Mutations in a minibinder against a WG repeat protein

The target was a WG repeat protein from Psychrobacter immobilis, possibly a single domain of it.

Target sequence: MYKQIAKALLVPIIASISSFPALDVEDCMPPKSHYRNIQCTYNKHLFVAYDDDYRPQALLNIKGKVTASLKDFDKVEAWLYSDGFFPVLKNDQVGYINEQGKLVVPTIYDNLIDPNDKYNEVWANPVYQGKIVVVKDGAYGVIDTNNKVILSY

Starting binder sequence: MKLNLEFEKLSETPEKIVYRVRDKDDGRIFKLIIYIEDDYAWVKVFREDRPKNFAYHWIDFEDPAHPYVSEDELRDVVEGFANR

Predicted complex (target, then binder):
Amino acid sequence: MYKQIAKALLVPIIASISSFPALDVEDCMPPKSHYRNIQCTYNKHLFVAYDDDYRPQALLNIKGKVTASLKDFDKVEAWLYSDGFFPVLKNDQVGYINEQGKLVVPTIYDNLIDPNDKYNEVWANPVYQGKIVVVKDGAYGVIDTNNKVILSY
Amino acid sequence: MKLNLEFEKLSETPEKIVYRVRDKDDGRIFKLIIYIEDDYAWVKVFREDRPKNFAYHWIDFEDPAHPYVSEDELRDVVEGFANR
């Protein structure tokens, strides 16, 4: 019955002549589940689910089943997933969990957000090659994914 | 938090609707891509300048014979995403 009118002028044609991948986000097919807000990770078998207020709730598998609770954390975001780990925020401090939801780096590091930069969304560094650049009490350091300090300033 | 949003529909087909949404107070630009299925829609939301940081929100249609997603629902999606 309802048909929209194809007055859609050729904006799709303009988009289709643009070949840069940044506008053509890879297919992500999140499972339907109890949760209506979902983010995809680069692991196609792993998803982050949120409640309606975007409070973290769960890690989900490809079938939409809960594999870990994220309710202890104030922030978890799938785009910061890297090397099998997520940064997590609790009480304004950064830590890291693995893909099973286990806290492997306690939430003791500084939140990286700059409150004076409304465009900055980076509150933690992703894991890179098993190492993490962290800040603690304003000082930079490097740790591994077991919270072992490699370099401190 | 309520945002001062301006919606511009960029395209619409029976299966897909695209909006650009501007926050008039701070200038952030969001994209909404609405994928219409038989009895529900997936709404993909992201900032135009950070397209890899996106989320999906799904909405069941009240009447699948007349698929519809209101602007108020889309405002809620953008506000939820932006305020996360």

All structures here were modeled, and every verdict on binding is a prediction drawn from a computed interface score, not a measurement.

The first mutant, A55->E, was predicted to be strongly deleterious. A55, on binder strand 5, had rested against target Y54, and with glutamate there the complex could not be modeled reliably. A longer, charged side chain probably fitted poorly against the aromatic ring.

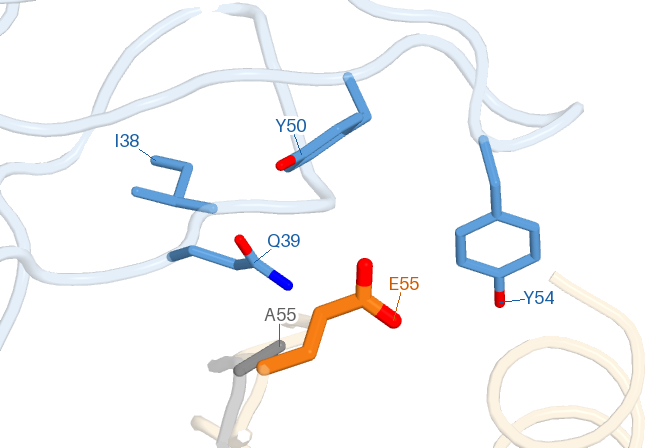
A55->E near target I38, Q39, Y50 and Y54, with the old side chain gray, the new one orange and target residues blue. Dashes in these pictures mark polar contacts in a single prediction; the discussion ignores those that don't recur across predictions.

D76->E, in the binder's helix, was predicted to be beneficial and became the baseline. Neither residue made lasting contact with the target, so the interface did not explain the gain. Glutamate generally suits helices better than aspartate, which may have helped.

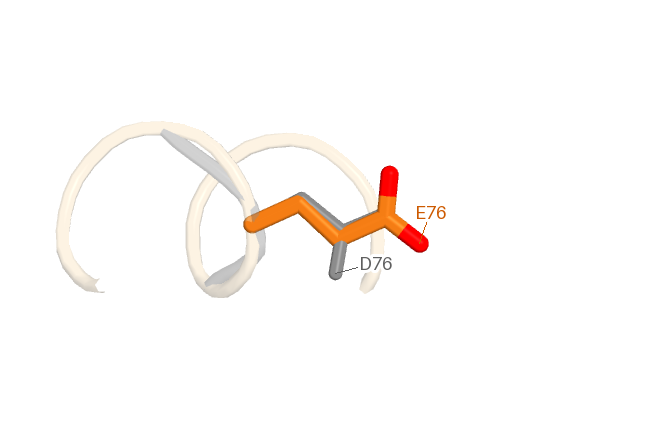
D76->E, with the old binder overlaid on the new pose and no target residue near enough to draw.

G80->A was neutral by the score and was not kept. The helix glycine had only grazed target Y54, whereas alanine packed against it, as did neighboring binder F81. There was room for a methyl group, but no evident reward.

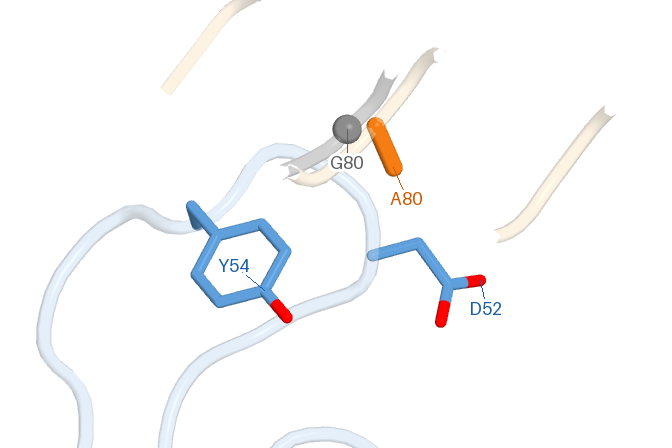
G80->A beside target D52 and Y54.

W42->R + K52->M + H57->K + W58->Q was far inferior by the score, and yielded no credible complex. In the baseline, W42 on strand 4 had covered target M29, P30, P31, K32 and I38. On strand 5, H57 had lain against target R36 and hydrogen-bonded to N37, while W58 had contacted the target loop from K32 to R36. Loop residue K52 had merely brushed target W79. Stripping three aromatic rings from the interface plausibly cost too much, though no single mutation could be blamed.

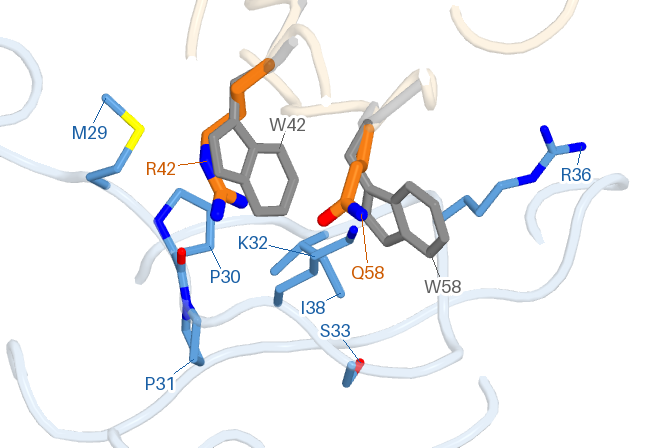
W42->R and W58->Q overlaid on the earlier pose, with target M29, P30, P31, K32, S33, R36 and I38.

K44->E + K52->H was predicted to be neutral, and the baseline stood. Strand 4 residue 44 went from skimming target E26 to packing against V25, and H52 settled against target W79. Binder F54 traded target V25 for L23 and C28, and binder F81 reached target Y54, but binder Y35 and W42 both lost target M29. The gains and losses may have canceled.

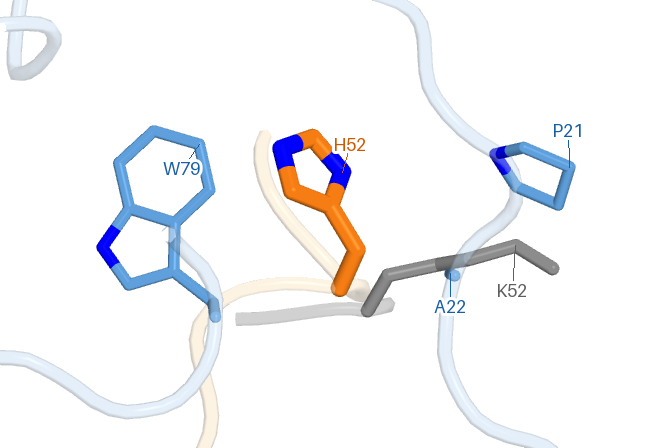
K52->H with target P21, A22 and W79.

For R28->A + Y35->E + D60->I + F81->N, the prediction was strongly deleterious. On binder strand 3, A28 still touched target Y119, but E35 gave up the tyrosine's contact with target M29. I60 could not make the salt bridge from D60 to target K32, and N81 remained marginal to target Y54. The binder shifted, and its W42 came away from target P31, K32 and I38. Weaker anchoring along this loop was a likely cause.

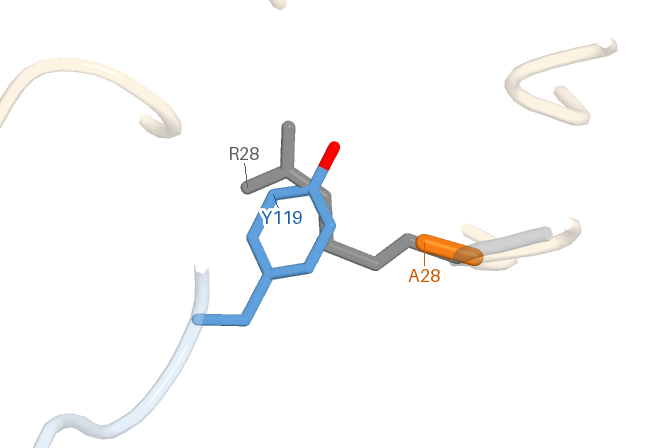
R28->A beside target Y119, with the old binder overlaid on the new pose.

P51->E + K52->T + A55->I + G80->V also scored far below the baseline. Binder E51, T52 and V80 made only glancing contacts. Where A55 had touched target Q39 and Y54, isoleucine pressed against N37, I38, Y50 and Y54. The binder moved, gaining a salt bridge from its R50 to target E121 but losing target M29. Branched side chains at 55 and 80 may have pushed it out of position, despite the added contacts.

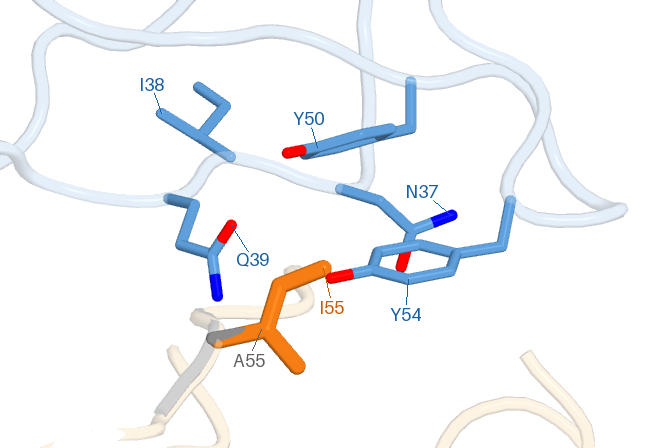
A55->I among target N37, I38, Q39, Y50 and Y54.

D60->P alone was predicted to be highly deleterious. The salt bridge from strand 5 to target K32 disappeared, and proline only brushed target R36. Binder W42 lost target P31 and K32, and binder W58 lost its hydrogen bond to the target S33 backbone. Both mutants lacking D60 thus loosened the same loop, suggesting that the acid helped hold it, although proline may also have distorted the strand.

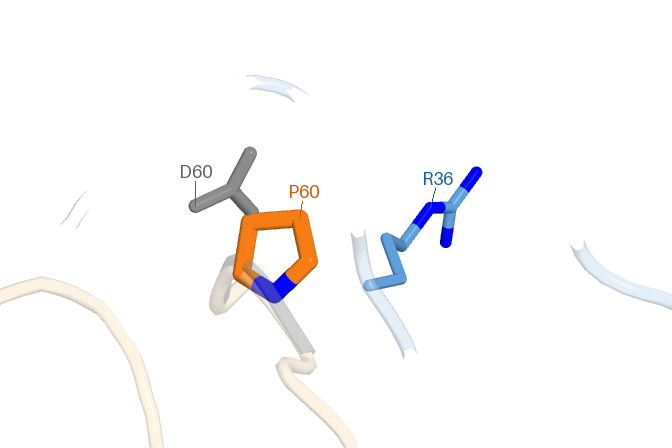
D60->P near target R36, with the old binder overlaid on the new pose.

K44->W + W58->M was far inferior by the score, and no dependable bound structure emerged. Binder K44 had scarcely reached target E26, whereas W58 had packed along target K32 to R36 and hydrogen-bonded to the backbone there. Crowding at 44 or lost contacts at 58 could have been responsible.

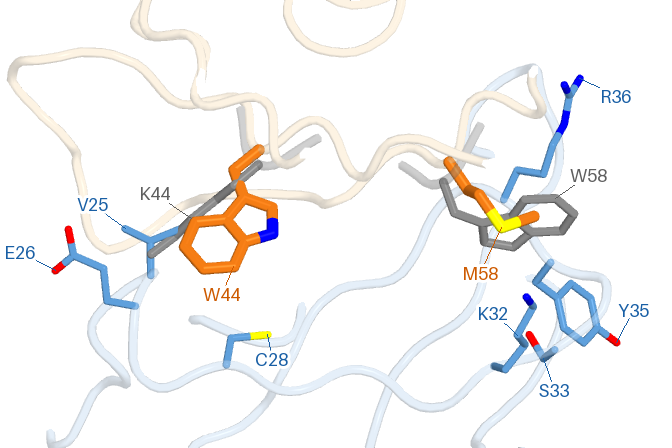
K44->W and W58->M with target V25, E26, C28, K32, S33, Y35 and R36.

A large deleterious effect was predicted for R47->S + Y56->R. Serine on strand 4 lost the salt bridge to target E121 and the hydrogen bond to the Y119 backbone. On strand 5, R56 preserved the tyrosine's hydrogen bonds to the backbone of target C28 and I38, but not its packing against C28 and C40. Other binder aromatics slipped off target M29, P31 and K32. This largely nonpolar patch probably preferred a ring, though the two mutations were not separated.

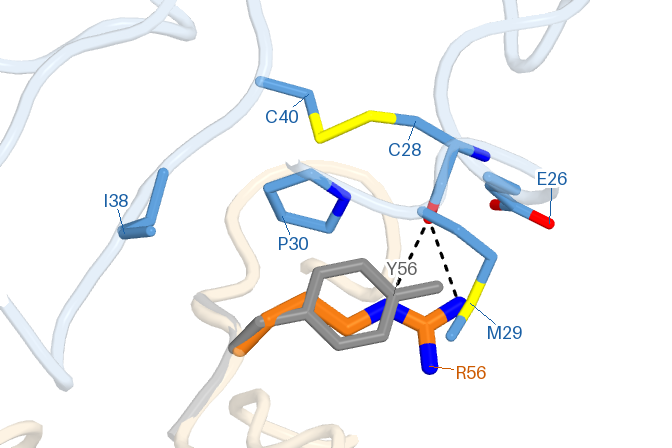
Y56->R with target E26, C28, M29, P30, I38 and C40.

W58->R + F81->W was superior by the score and became the baseline. R58 retained the hydrogen bonds to the backbone of target S33, Y35 and R36, while its packing narrowed to R36. In the helix, W81 lay against target Y54, which phenylalanine had hardly reached. Binder N53 and F54 gained hydrogen bonds to target Q39, although W42 lost target P31 and K32, and F54 lost target C40. Either mutation might have supplied the gain, but tryptophan was evidently not essential at 58.

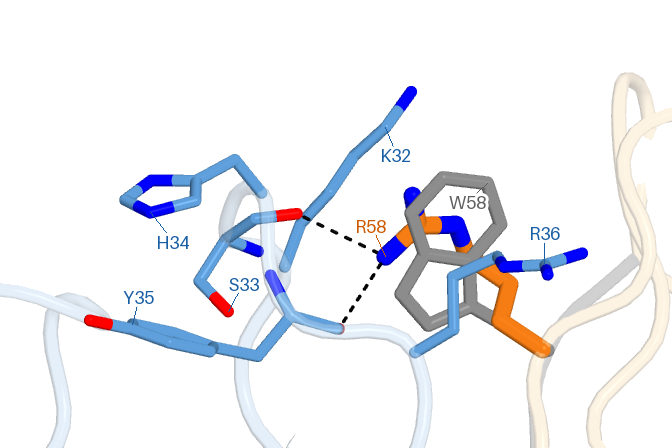
W58->R along target K32, S33, H34, Y35 and R36.

W42->F was predicted to be deleterious. The binder's tryptophan had spanned target M29, P30 and I38, while phenylalanine reached only P30. The smaller ring apparently left too much of this hydrophobic surface uncovered.

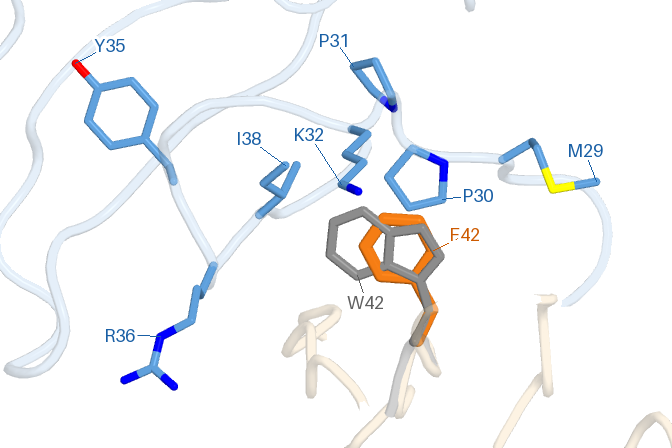
W42->F with target M29, P30, P31, K32, Y35, R36 and I38.

R84->E proved far inferior by the score. The binder's terminal arginine had packed against target Y54 and formed salt bridges with E77 and E121. Glutamate lost these and placed a negative charge close to E77, where repulsion would be expected. The hydrogen bonds to target Q39 also went, as did the contact between binder A55 and target Y54. A new bridge from binder R50 to target E121 did not compensate.

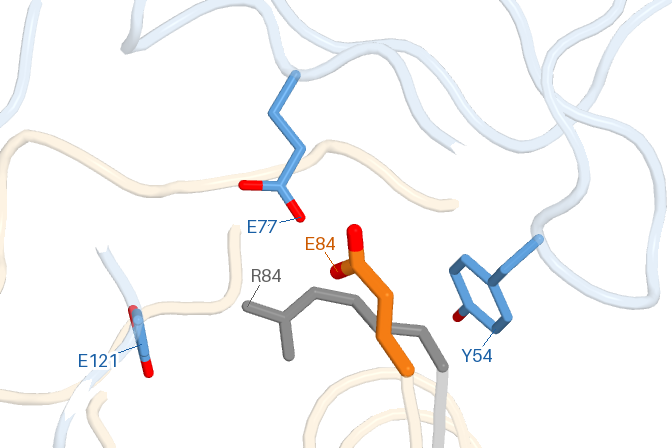
R84->E near target Y54, E77 and E121.

K44->R was predicted to be neutral and was dropped. Lysine had no persistent target contact in this baseline, and arginine only grazed target V25. Binder R47 moved against target E121, while binder Y40 and F54 lost target K32 and V25, respectively. Position 44 appeared peripheral.

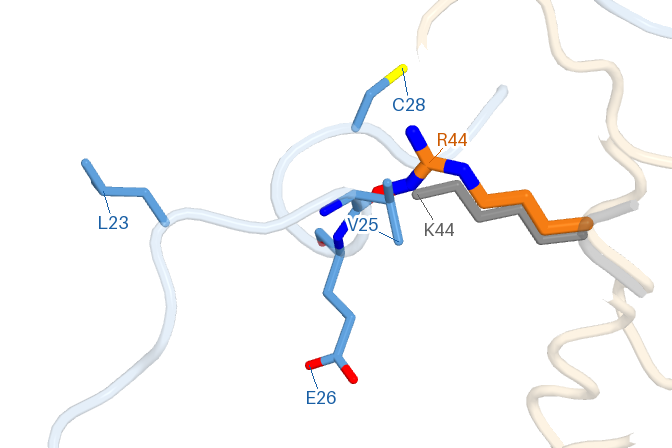
K44->R near target L23, V25, E26 and C28.

P51->Y + N53->A likewise scored level with the baseline and was not adopted. In this binder loop, Y51 found target L23, which proline had not engaged. A53 still touched target W79 but lacked asparagine's hydrogen bonds to Q39 and E121. Binder Y35 gained a hydrogen bond to target D24, and binder F54 exchanged its bond to target Q39 for packing against C40. The new contacts may have offset the lost ones.

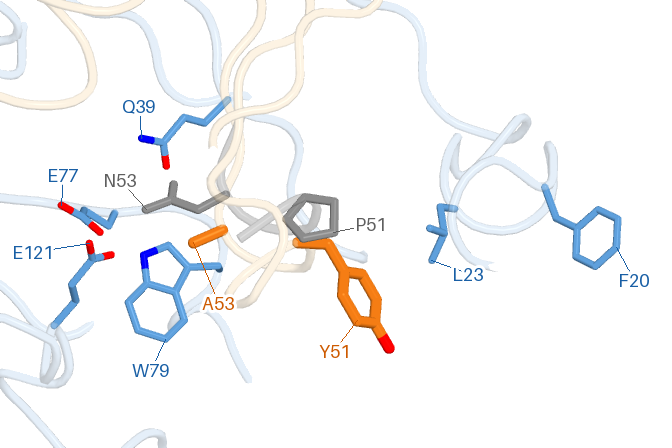
P51->Y and N53->A with target F20, L23, Q39, E77, W79 and E121.

D39->E + R47->E + D49->A + Y68->S was predicted to be beneficial and was carried forward. Among the binder's loop positions, E39 just reached target K32, while 49 and 68 stayed clear of the target. E47 gave up the salt bridge to target E121, and binder N53 lost its hydrogen bond to that residue. Binder R50 took over, bridging to E121, packing against it and hydrogen-bonding to the target K118 backbone. Removing the adjacent D49 charge may have freed R50, but no mutation was isolated.

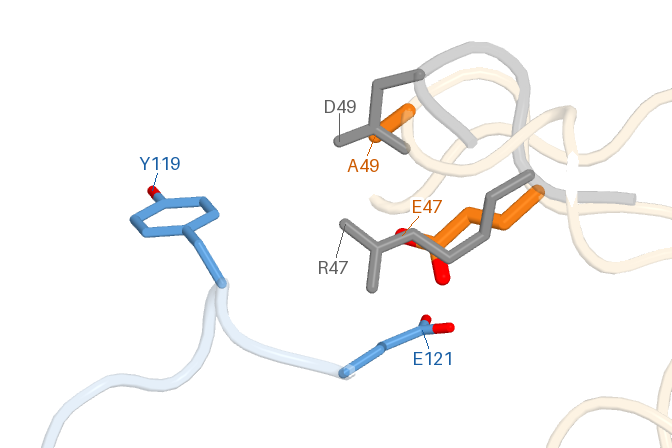
R47->E and D49->A near target Y119 and E121.

That mutant was the best design overall, far superior to the start by the score and with a confidently modeled interface. It carried D39->E + R47->E + D49->A + W58->R + Y68->S + D76->E + F81->W.

Final binder sequence: MKLNLEFEKLSETPEKIVYRVRDKDDGRIFKLIIYIEDEYAWVKVFEEARPKNFAYHRIDFEDPAHPSVSEDELREVVEGWANR

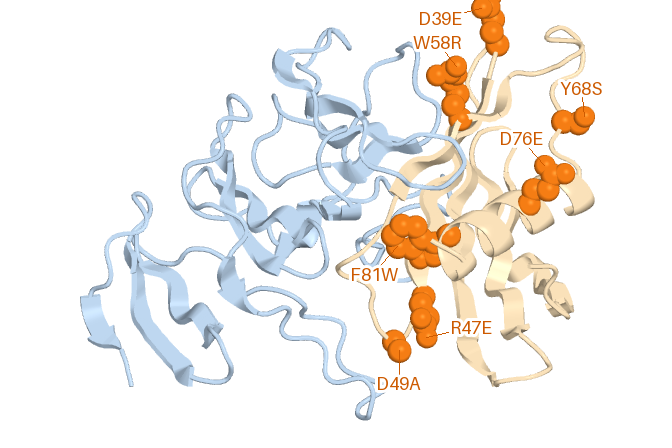
The final complex, with the target pale blue, the binder pale orange and side chains that differ from the start as orange spheres.

The predictions favored a binder whose strand 5 paired with the target backbone at R36 and I38. Along that strand, the preferred residues were a small alanine at 55 against target Y54, tyrosine at 56 over target C28, P30 and C40, and histidine at 57 beside target N37. Position 58 did well with a hydrogen-bond donor reaching the target S33 and Y35 backbone, with arginine and tryptophan both serving. Binder W42 supplied the large ring for target P30 and I38, and W81 added packing on target Y54, though it was never tested alone. Target E77 and E121 favored positive partners, namely binder R84 and a second arginine at 47 or 50.

The changes to avoid, by these predictions, were an acid at binder position 55 or 84, a smaller ring at 42 and proline in place of D60. Bulk at 55 and loss of the Y56 ring were also suspect, on evidence from combined mutants only. Added contacts at binder positions 44, 51, 52 and 80 brought no net predicted benefit in the mutants tried.